The target is subunit E of NADH dehydrogenase from Alphaproteobacteria, possibly a single domain of it, with the sequence: MRVILSFVLSLGLGASGGVASASAGSLAQEADINQGLFYMAVADEIRKRCGDISPRVFTALAYMRALKDEAQSRGYTEDEIEAYISDKDEKRKIRGRSDDYIRSQGAMPNDEPSLCDLGRAEIAKQSPIGKFLKAK

The starting binder is a nanobody of 118 residues: QVQLVESGGGLVQPGGSLRLSCAASGFTFSNDYMTWVRQAPGKGPEWIAVIWGGGRIYRTDSTKGRFTISRDNAKNTLYLQMTSLKPEDTALYYCAKTEDLFFSLPYRGPGTQVTVSS

The two are predicted to dock like this:
């Protein structure tokens, strides 16, 4: 789904005082790529906690492939991309966004009943998160 | 430490078969999300098959059912049974371990070469 990836961003970011880091073209500054990682993080939390919901593995794999291909087209190397998605600090930031979203939807992180309810709702509305999930 | 070592590659004629093995150590094999990936010269990696901890299998359509992933938890070994091999299957084949839906490759083996040629 390349349309998500054309939600283009400038390299500039409003990081106060961090001039060089904001202009360095880092993966952390790529808003559309990180939005895709955020959707995946929510789906991953739901499938890990809710026994009634399974991941659509090849759908998720194809989506991650597309995000990585887009990052490569922007000049990031495969090694830089792999380092970014494996980085503990960056994963913690994405998890924080994921937890905030879960709470905004009336669910609780790490709570199976409410995450199952959230997962079923995302599937029913065919959301960007729900497309990676299926009910058992 | 996580270690993955592939074997079973080689030169085979079109129509032939190979069984690749991946010996795993340094982690609890039976609970892991394991995959076979291939990379042909000049191309990006292609995810061929995934096996989940509960035995669930996903396979790419590009191999049209000719390849089957399996595992033997008692031997800590992952397998890829390949049949009806074609020249376009020529690639470096490697196994990998991942823990989430990001499909990062924090560890993968050095791979085993499969060459299909007459």
């Amino acid at each position: 789904m390349r349309v998500i990836l054309s939600f283009v961003l400038s390299l500039g970011l409003g990081a106060s005082g961090g001039v060089a880091s904001a202009s360095a073209g880092s993966l952390a500054q790529e808003a559309d790529i990180n939005q895709g990682l955020f959707y995946m993080a929510v789906a991953d939390e739901i499938r890990k906690r809710c026994g009634d919901i399974s991941p659509r593995v090849f759908t998720a794999l194809a989506y991650m492939r597309a995000l990585k291909d887009e990052a490569q087209s922007r000049g990031y190397t495969e090694d830089e991309i792999e380092a970014y998605i494996s980085d503990k600090d960056e994963k913690r930031k994405i998890r924080g966004r994921s937890d905030d979203y879960i709470r905004s939807q009336g669910a609780m992180p790490n709570d199976e009943p409410s995450l199952c309810d959230l997962g079923r709702a995302e599937i029913a509305k065919q959301s960007p998160i729900g497309k990676f999930l299926k009910a058992k | 430490q996580v270690q993955l070592v592939e074997s079973g590659g080689g030169l085979v004629q079109p129509g032939g078969s190979l069984r690749l093995s991946c010996a795993a150590s340094g982690f609890t094999f039976s609970n892991d999300y394991m995959t076979w990936v291939r990379q042909a010269p000049g191309k990006g990696p292609e995810w061929i098959a995934v096996i989940w901890g509960g035995g669930r299998i996903y396979r790419t359509d590009s191999t049209k059912g000719r390849f089957t992933i399996s595992r033997d938890n008692a031997k800590n070994t992952l397998y890829l049974q390949m049949t009806s091999l074609k020249p376009e299957d020529t690639a470096l084949y490697y196994c990998a371990k991942t823990e989430d839906l990001f499909f990062s490759l924090p560890y993968r083996g050095p791979g085993t070469q499969v060459t299909v040629s007459s």

The site is mostly helical. The target's Leu37, Met40, Val57, Phe58, Leu61, Met64 and Ile85 form a hydrophobic surface, accompanied by the charged Asp44, Arg47, Lys48, Glu82 and Lys91. The starting nanobody engages it mainly through CDR3, from Asp100 to Leu105, with support from CDR2 and the framework residue Trp47. All structures and outcomes described here are computed predictions, untested by experiment. Each mutant is made from, and compared with, the best design so far, called the template.

## P106Q

In our computational screen, P106Q is predicted to strengthen binding greatly. Pro106, in CDR3, has no stable partner, whereas Gln106 rests against the target's Ser86 and forms a backbone hydrogen bond to its Glu82. Proline lacks an amide hydrogen, so replacing it plausibly frees the backbone to donate this bond. The binder's Ser104 and Gln39 also gain hydrogen bonds, to the target's Glu82 and Glu78 respectively. This mutant becomes the template.

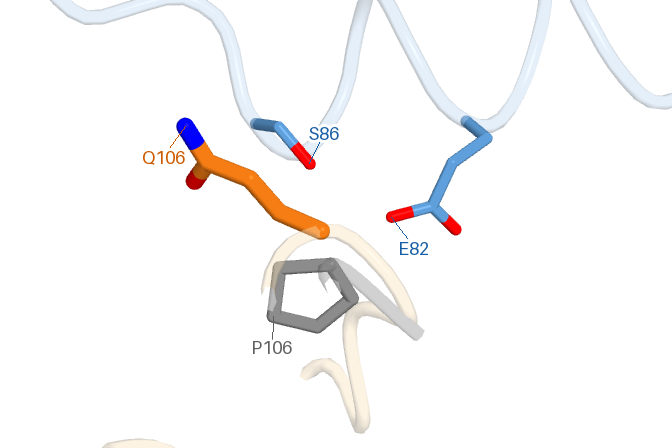
The P106Q swap, with the old side chain in gray, the new one in orange and the target's Glu82 and Ser86 in blue. Here and below, any dashes link polar atoms that lie close in one sampled model; some don't hold up in repeat predictions, and the text doesn't count them.

## R56Q

The R56Q mutant is expected to bind about as strongly as the template. Neither arginine nor glutamine at this CDR2 position keeps a steady hold on the target, which may be why removing the charge matters so little. The template keeps Arg56.

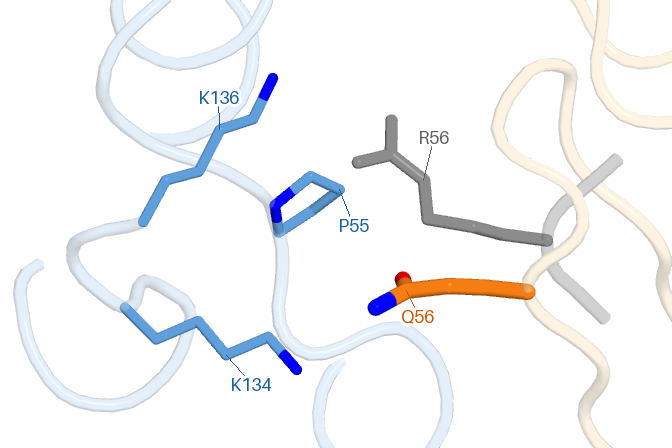
The R56Q swap, shown with the target's Pro55, Lys134 and Lys136.

## Y33D

If the binder is given Y33D, it is predicted to bind much as before. Tyr33, in CDR1, lies against the target's Arg47 and hydrogen-bonds to it, while Asp33 forms a salt bridge with the same residue. One favorable way of engaging the arginine seems to substitute for another, and the swap is not carried forward.

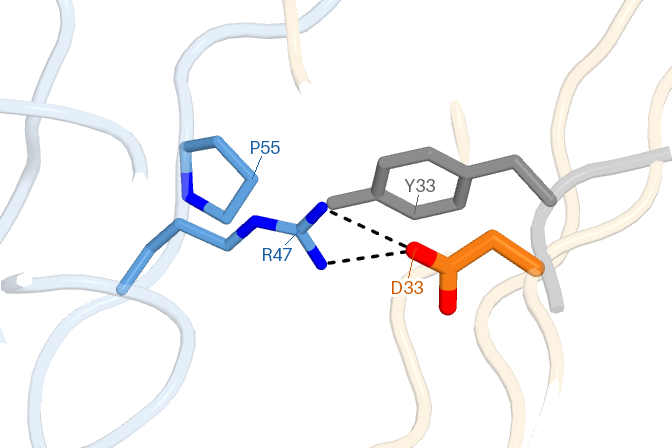
The Y33D swap beside the target's Arg47 and Pro55.

## W52D

The screen predicts that W52D strengthens binding. Trp52, in CDR2, touches the target's Val57, but Asp52 has no lasting contact, so the new side chain does not directly explain the gain. Removing the bulky ring may let other residues settle: the binder's Arg56 now hydrogen-bonds to the target's Ser54, and its Thr60 and Phe103 reach the target's Phe58 and Val57, although the bond from the binder's Gln39 is lost. W52D joins P106Q in the template.

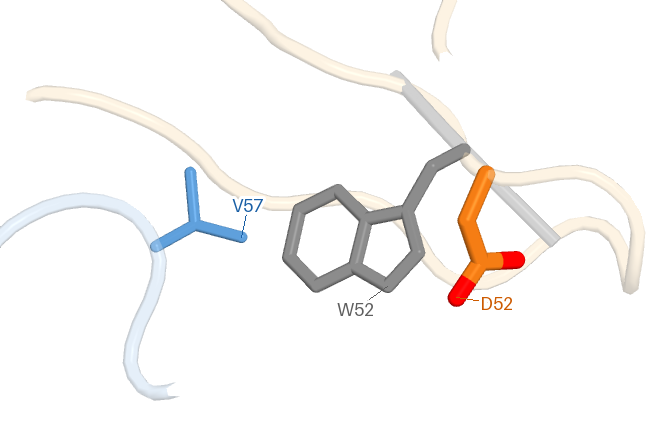
The W52D swap, shown with the target's Val57.

## D100N

The D100N mutant is predicted to bind far less strongly. Asp100, in CDR3, forms a salt bridge with the target's Lys91. Asparagine has nearly the same shape but no charge, and it hydrogen-bonds to the target's Arg47 instead, as the nanobody shifts on the site. This suggests that the negative charge helps hold the loop in register. Asp100 is retained.

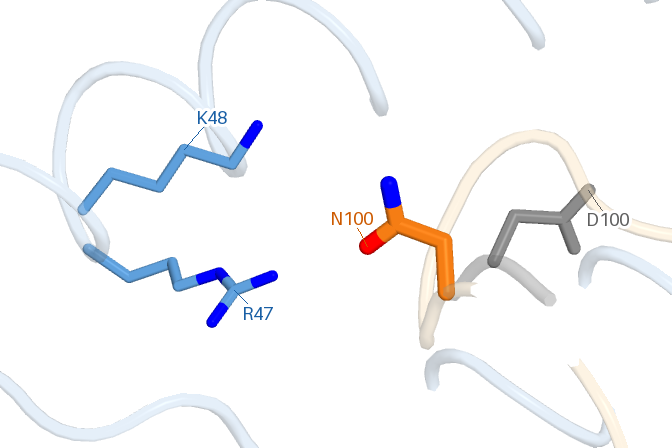
The D100N swap with the target's Arg47 and Lys48, the old binder superimposed on the new pose.

## S104F

Given S104F, the binder is expected to bind the target much worse. Ser104, in CDR3, sits against the target's Ile85, and with phenylalanine in its place the nanobody cannot be positioned reliably. A large ring may not fit where serine does, but there are no trustworthy new contacts to confirm this. The swap is discarded.

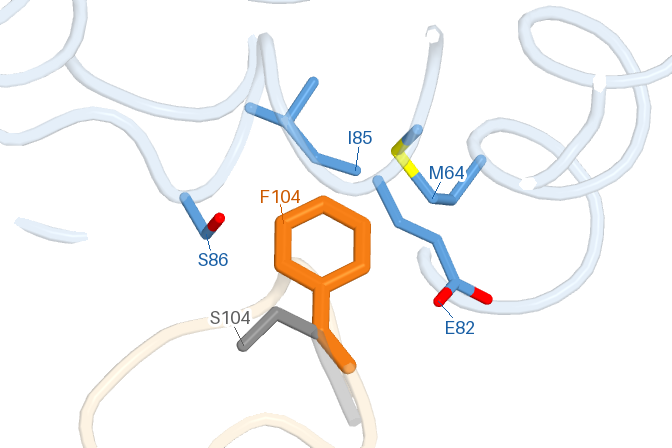
The S104F swap, shown with the target's Met64, Glu82, Ile85 and Ser86.

## F102V

In the screen, F102V is predicted to weaken binding severely. Phe102, in CDR3, reaches across the target's Leu37, Met40, Met64, Ile85 and Ile94, of which valine keeps only Met64. The nanobody also moves, and its Arg56 and Gln106 lose their hydrogen bonds to the target. Valine is hydrophobic but apparently too short to cover this surface, and the template keeps Phe102.

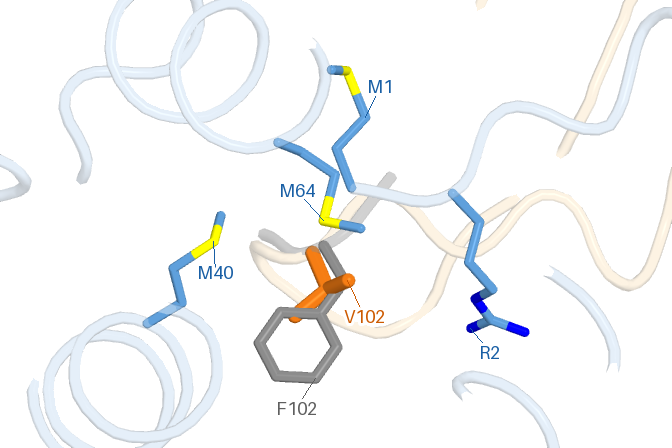
The F102V swap with target residues including Met40 and Met64, the old binder superimposed on the new pose.

## Y33K

The Y33K mutant is computed to bind far more weakly. The binder's Tyr33 leans on the target's Arg47, so lysine would bring a positive charge toward another while removing the aromatic ring. Repulsion is a reasonable inference, especially since aspartate is tolerated in an earlier template, but the mutant yields no dependable complex in which to check it. The template is unchanged.

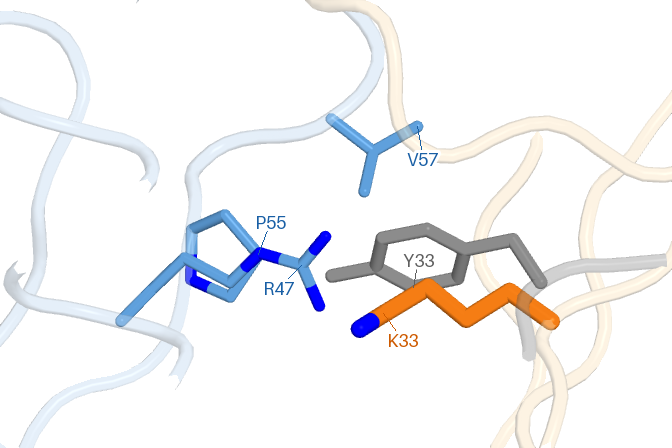
The Y33K mutant laid onto the earlier design's pose, with the target's Arg47, Pro55 and Val57.

## Y33F

If the binder is given Y33F, it is predicted to bind the target better. Phe33 stays against the target's Arg47 and also meets its Pro55 and Val57, while the binder's Glu99 gains a salt bridge with the target's Lys91. Without the hydroxyl, the ring probably sits more comfortably among these nonpolar side chains. Y33F enters the template alongside W52D and P106Q.

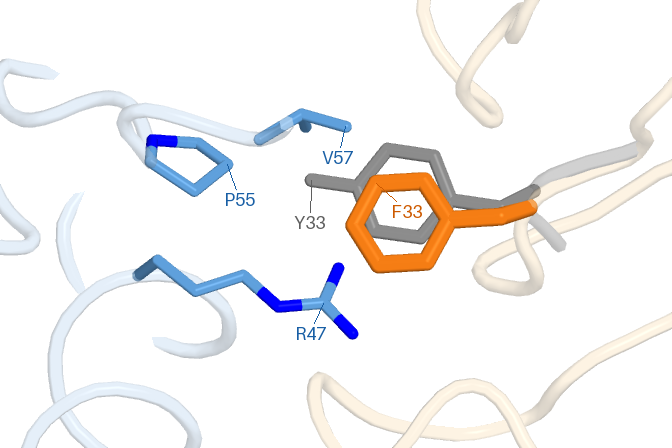
The Y33F swap beside the target's Arg47, Pro55 and Val57.

## R59Q

Our screen predicts that R59Q leaves binding essentially unchanged. Arg59, in CDR2, only grazes the target's Phe58, and glutamine does the same. The position appears too peripheral for this change of charge to register, and the swap is not adopted.

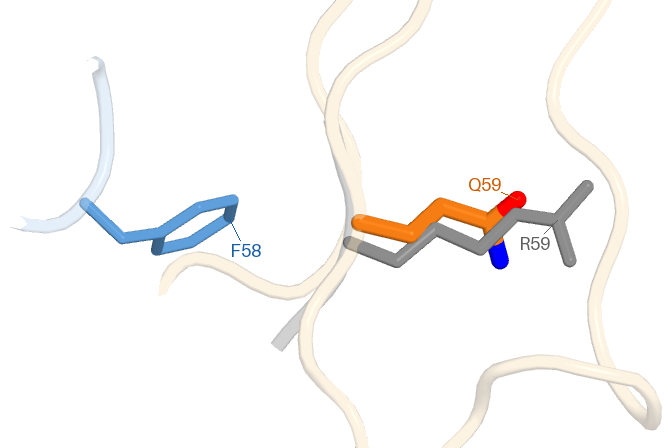
The R59Q swap, shown with the target's Phe58.

## F102L

The F102L mutant is expected to bind less strongly. Leucine preserves the contacts of Phe102 with the target's Leu37, Met40 and Met64 but no longer reaches Ile85. The penalty is milder than that of valine in the preceding template, consistent with a surface that rewards fuller hydrophobic coverage. Phe102 stays.

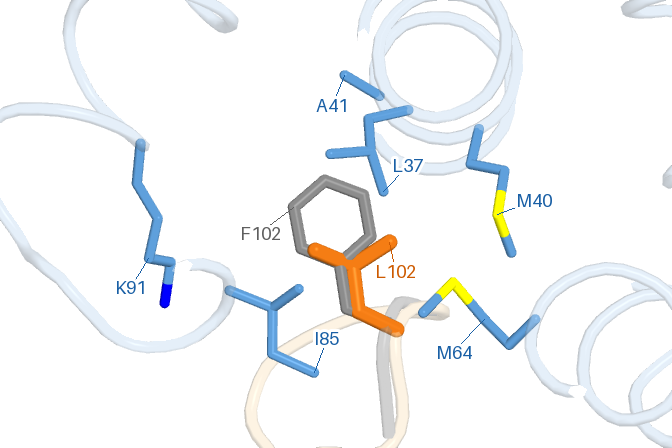
The F102L swap among the target's Leu37, Met40, Ala41, Met64, Ile85 and Lys91.

## V50W

With V50W, the binder is predicted to bind the target worse. Val50, in CDR2, touches the target's Val57, and tryptophan extends this contact to Phe58 and Leu61. However, the binder's Phe33 and the backbone of its Glu99 both lose hold of the target's Arg47. The larger ring may gain its own contacts at the expense of more useful ones nearby, and the template keeps valine.

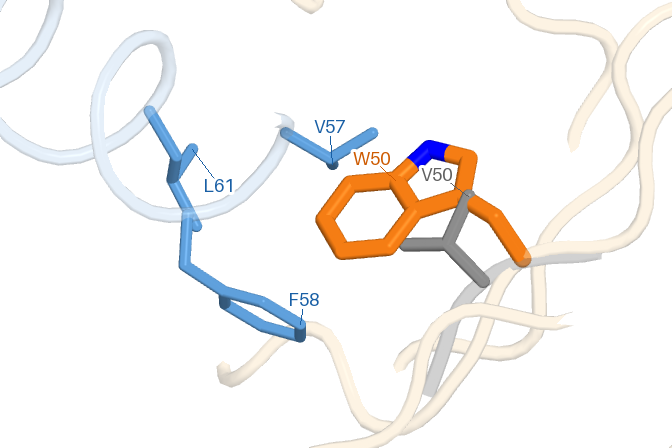
The V50W swap beside the target's Val57, Phe58 and Leu61.

## D100G

In the computational screen, D100G is predicted to weaken binding. Glycine gives up the salt bridge to the target's Lys91 and merely brushes its Asp44 and Arg47. The binder's neighboring Glu99 also loses its backbone hydrogen bonds to the target's Arg47 and Lys48, so a looser loop may add to the cost of the missing charge. The swap is set aside.

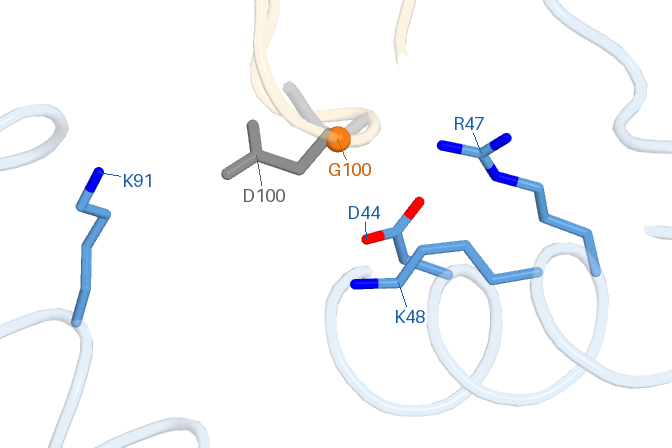
The D100G swap, shown with the target's Asp44, Arg47, Lys48 and Lys91.

## R56K

The R56K mutant is modelled as binding about as strongly as the template. Arg56 now hydrogen-bonds to the target's Ser54, and lysine preserves both that bond and the positive charge. Either long, flexible donor seems to serve, and arginine remains in place.

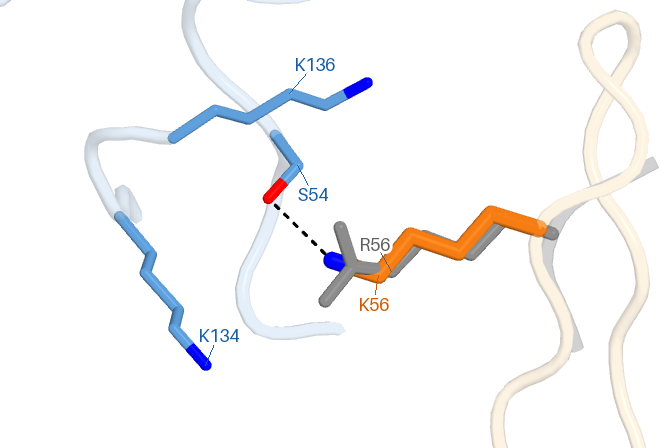
The R56K swap, shown with the target's Ser54, Lys134 and Lys136.

## Q106D

If the binder is given Q106D, it is expected to bind less well. Where Gln106 rests on the target's Ser86, aspartate hydrogen-bonds to it, but also places a negative charge near the target's Glu82. The binder's Ser104 loses its hydrogen bond to that glutamate. Repulsion plausibly outweighs the new bond, and Gln106 is retained.

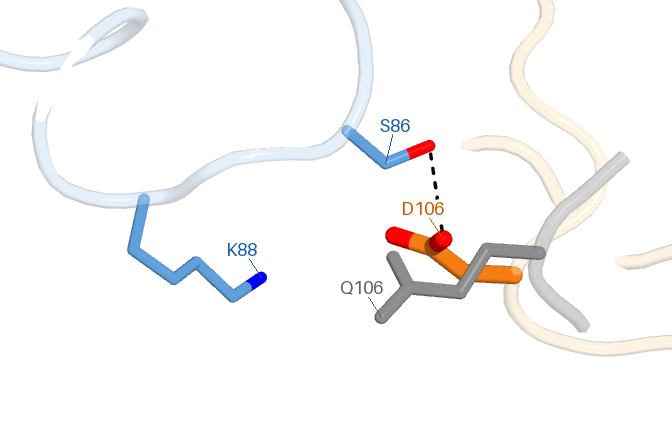
The Q106D swap beside the target's Ser86 and Lys88.

## D100Y

The screen predicts that D100Y weakens binding greatly. Tyr100 lies along the target's Lys91 and hydrogen-bonds to the backbone of its Ile85, but the salt bridge of Asp100 is gone. Asparagine, glycine and tyrosine all forfeit that bridge, making it the likely common cause, although the contacts do not clearly explain why glycine costs least. The template keeps Asp100.

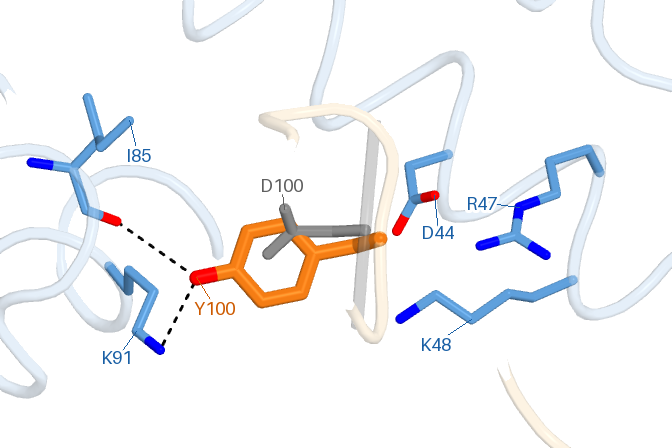
The D100Y swap among the target's Asp44, Arg47, Lys48, Ile85 and Lys91.

## The resulting design and its interface

The best design is Y33F+W52D+P106Q, which has a confidently modelled interface and is predicted to bind far better than the starting nanobody. Its sequence is: QVQLVESGGGLVQPGGSLRLSCAASGFTFSNDFMTWVRQAPGKGPEWIAVIDGGGRIYRTDSTKGRFTISRDNAKNTLYLQMTSLKPEDTALYYCAKTEDLFFSLQYRGPGTQVTVSS

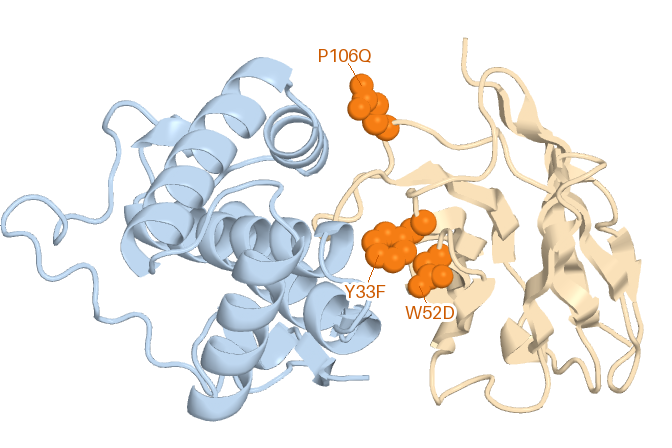
The whole final complex, with the target in pale blue, the binder in pale orange and the side chains of Y33F+W52D+P106Q as orange spheres.

The predictions favor a binder whose CDR3 covers the target's hydrophobic surface and complements the charges around it. The binder's Leu101, Phe102 and Phe103 supply the central packing. Of these, only position 102 is varied here, and it prefers a large aromatic ring to smaller aliphatic side chains. Position 100 favors aspartate, paired with the target's Lys91. Near the target's Glu82, the favored arrangement is a small serine at binder position 104 and a neutral glutamine at 106, in place of proline.

Outside CDR3, the predictions favor phenylalanine at position 33, against the target's Arg47, Pro55 and Val57, together with a compact valine at 50 and aspartate over tryptophan at 52. Binder positions 56 and 59 tolerate the polar swaps tried. The changes to avoid are removing the charge at 100, shrinking 102, adding bulky rings at 50 or 104, and placing like charges beside the target's Arg47 or Glu82.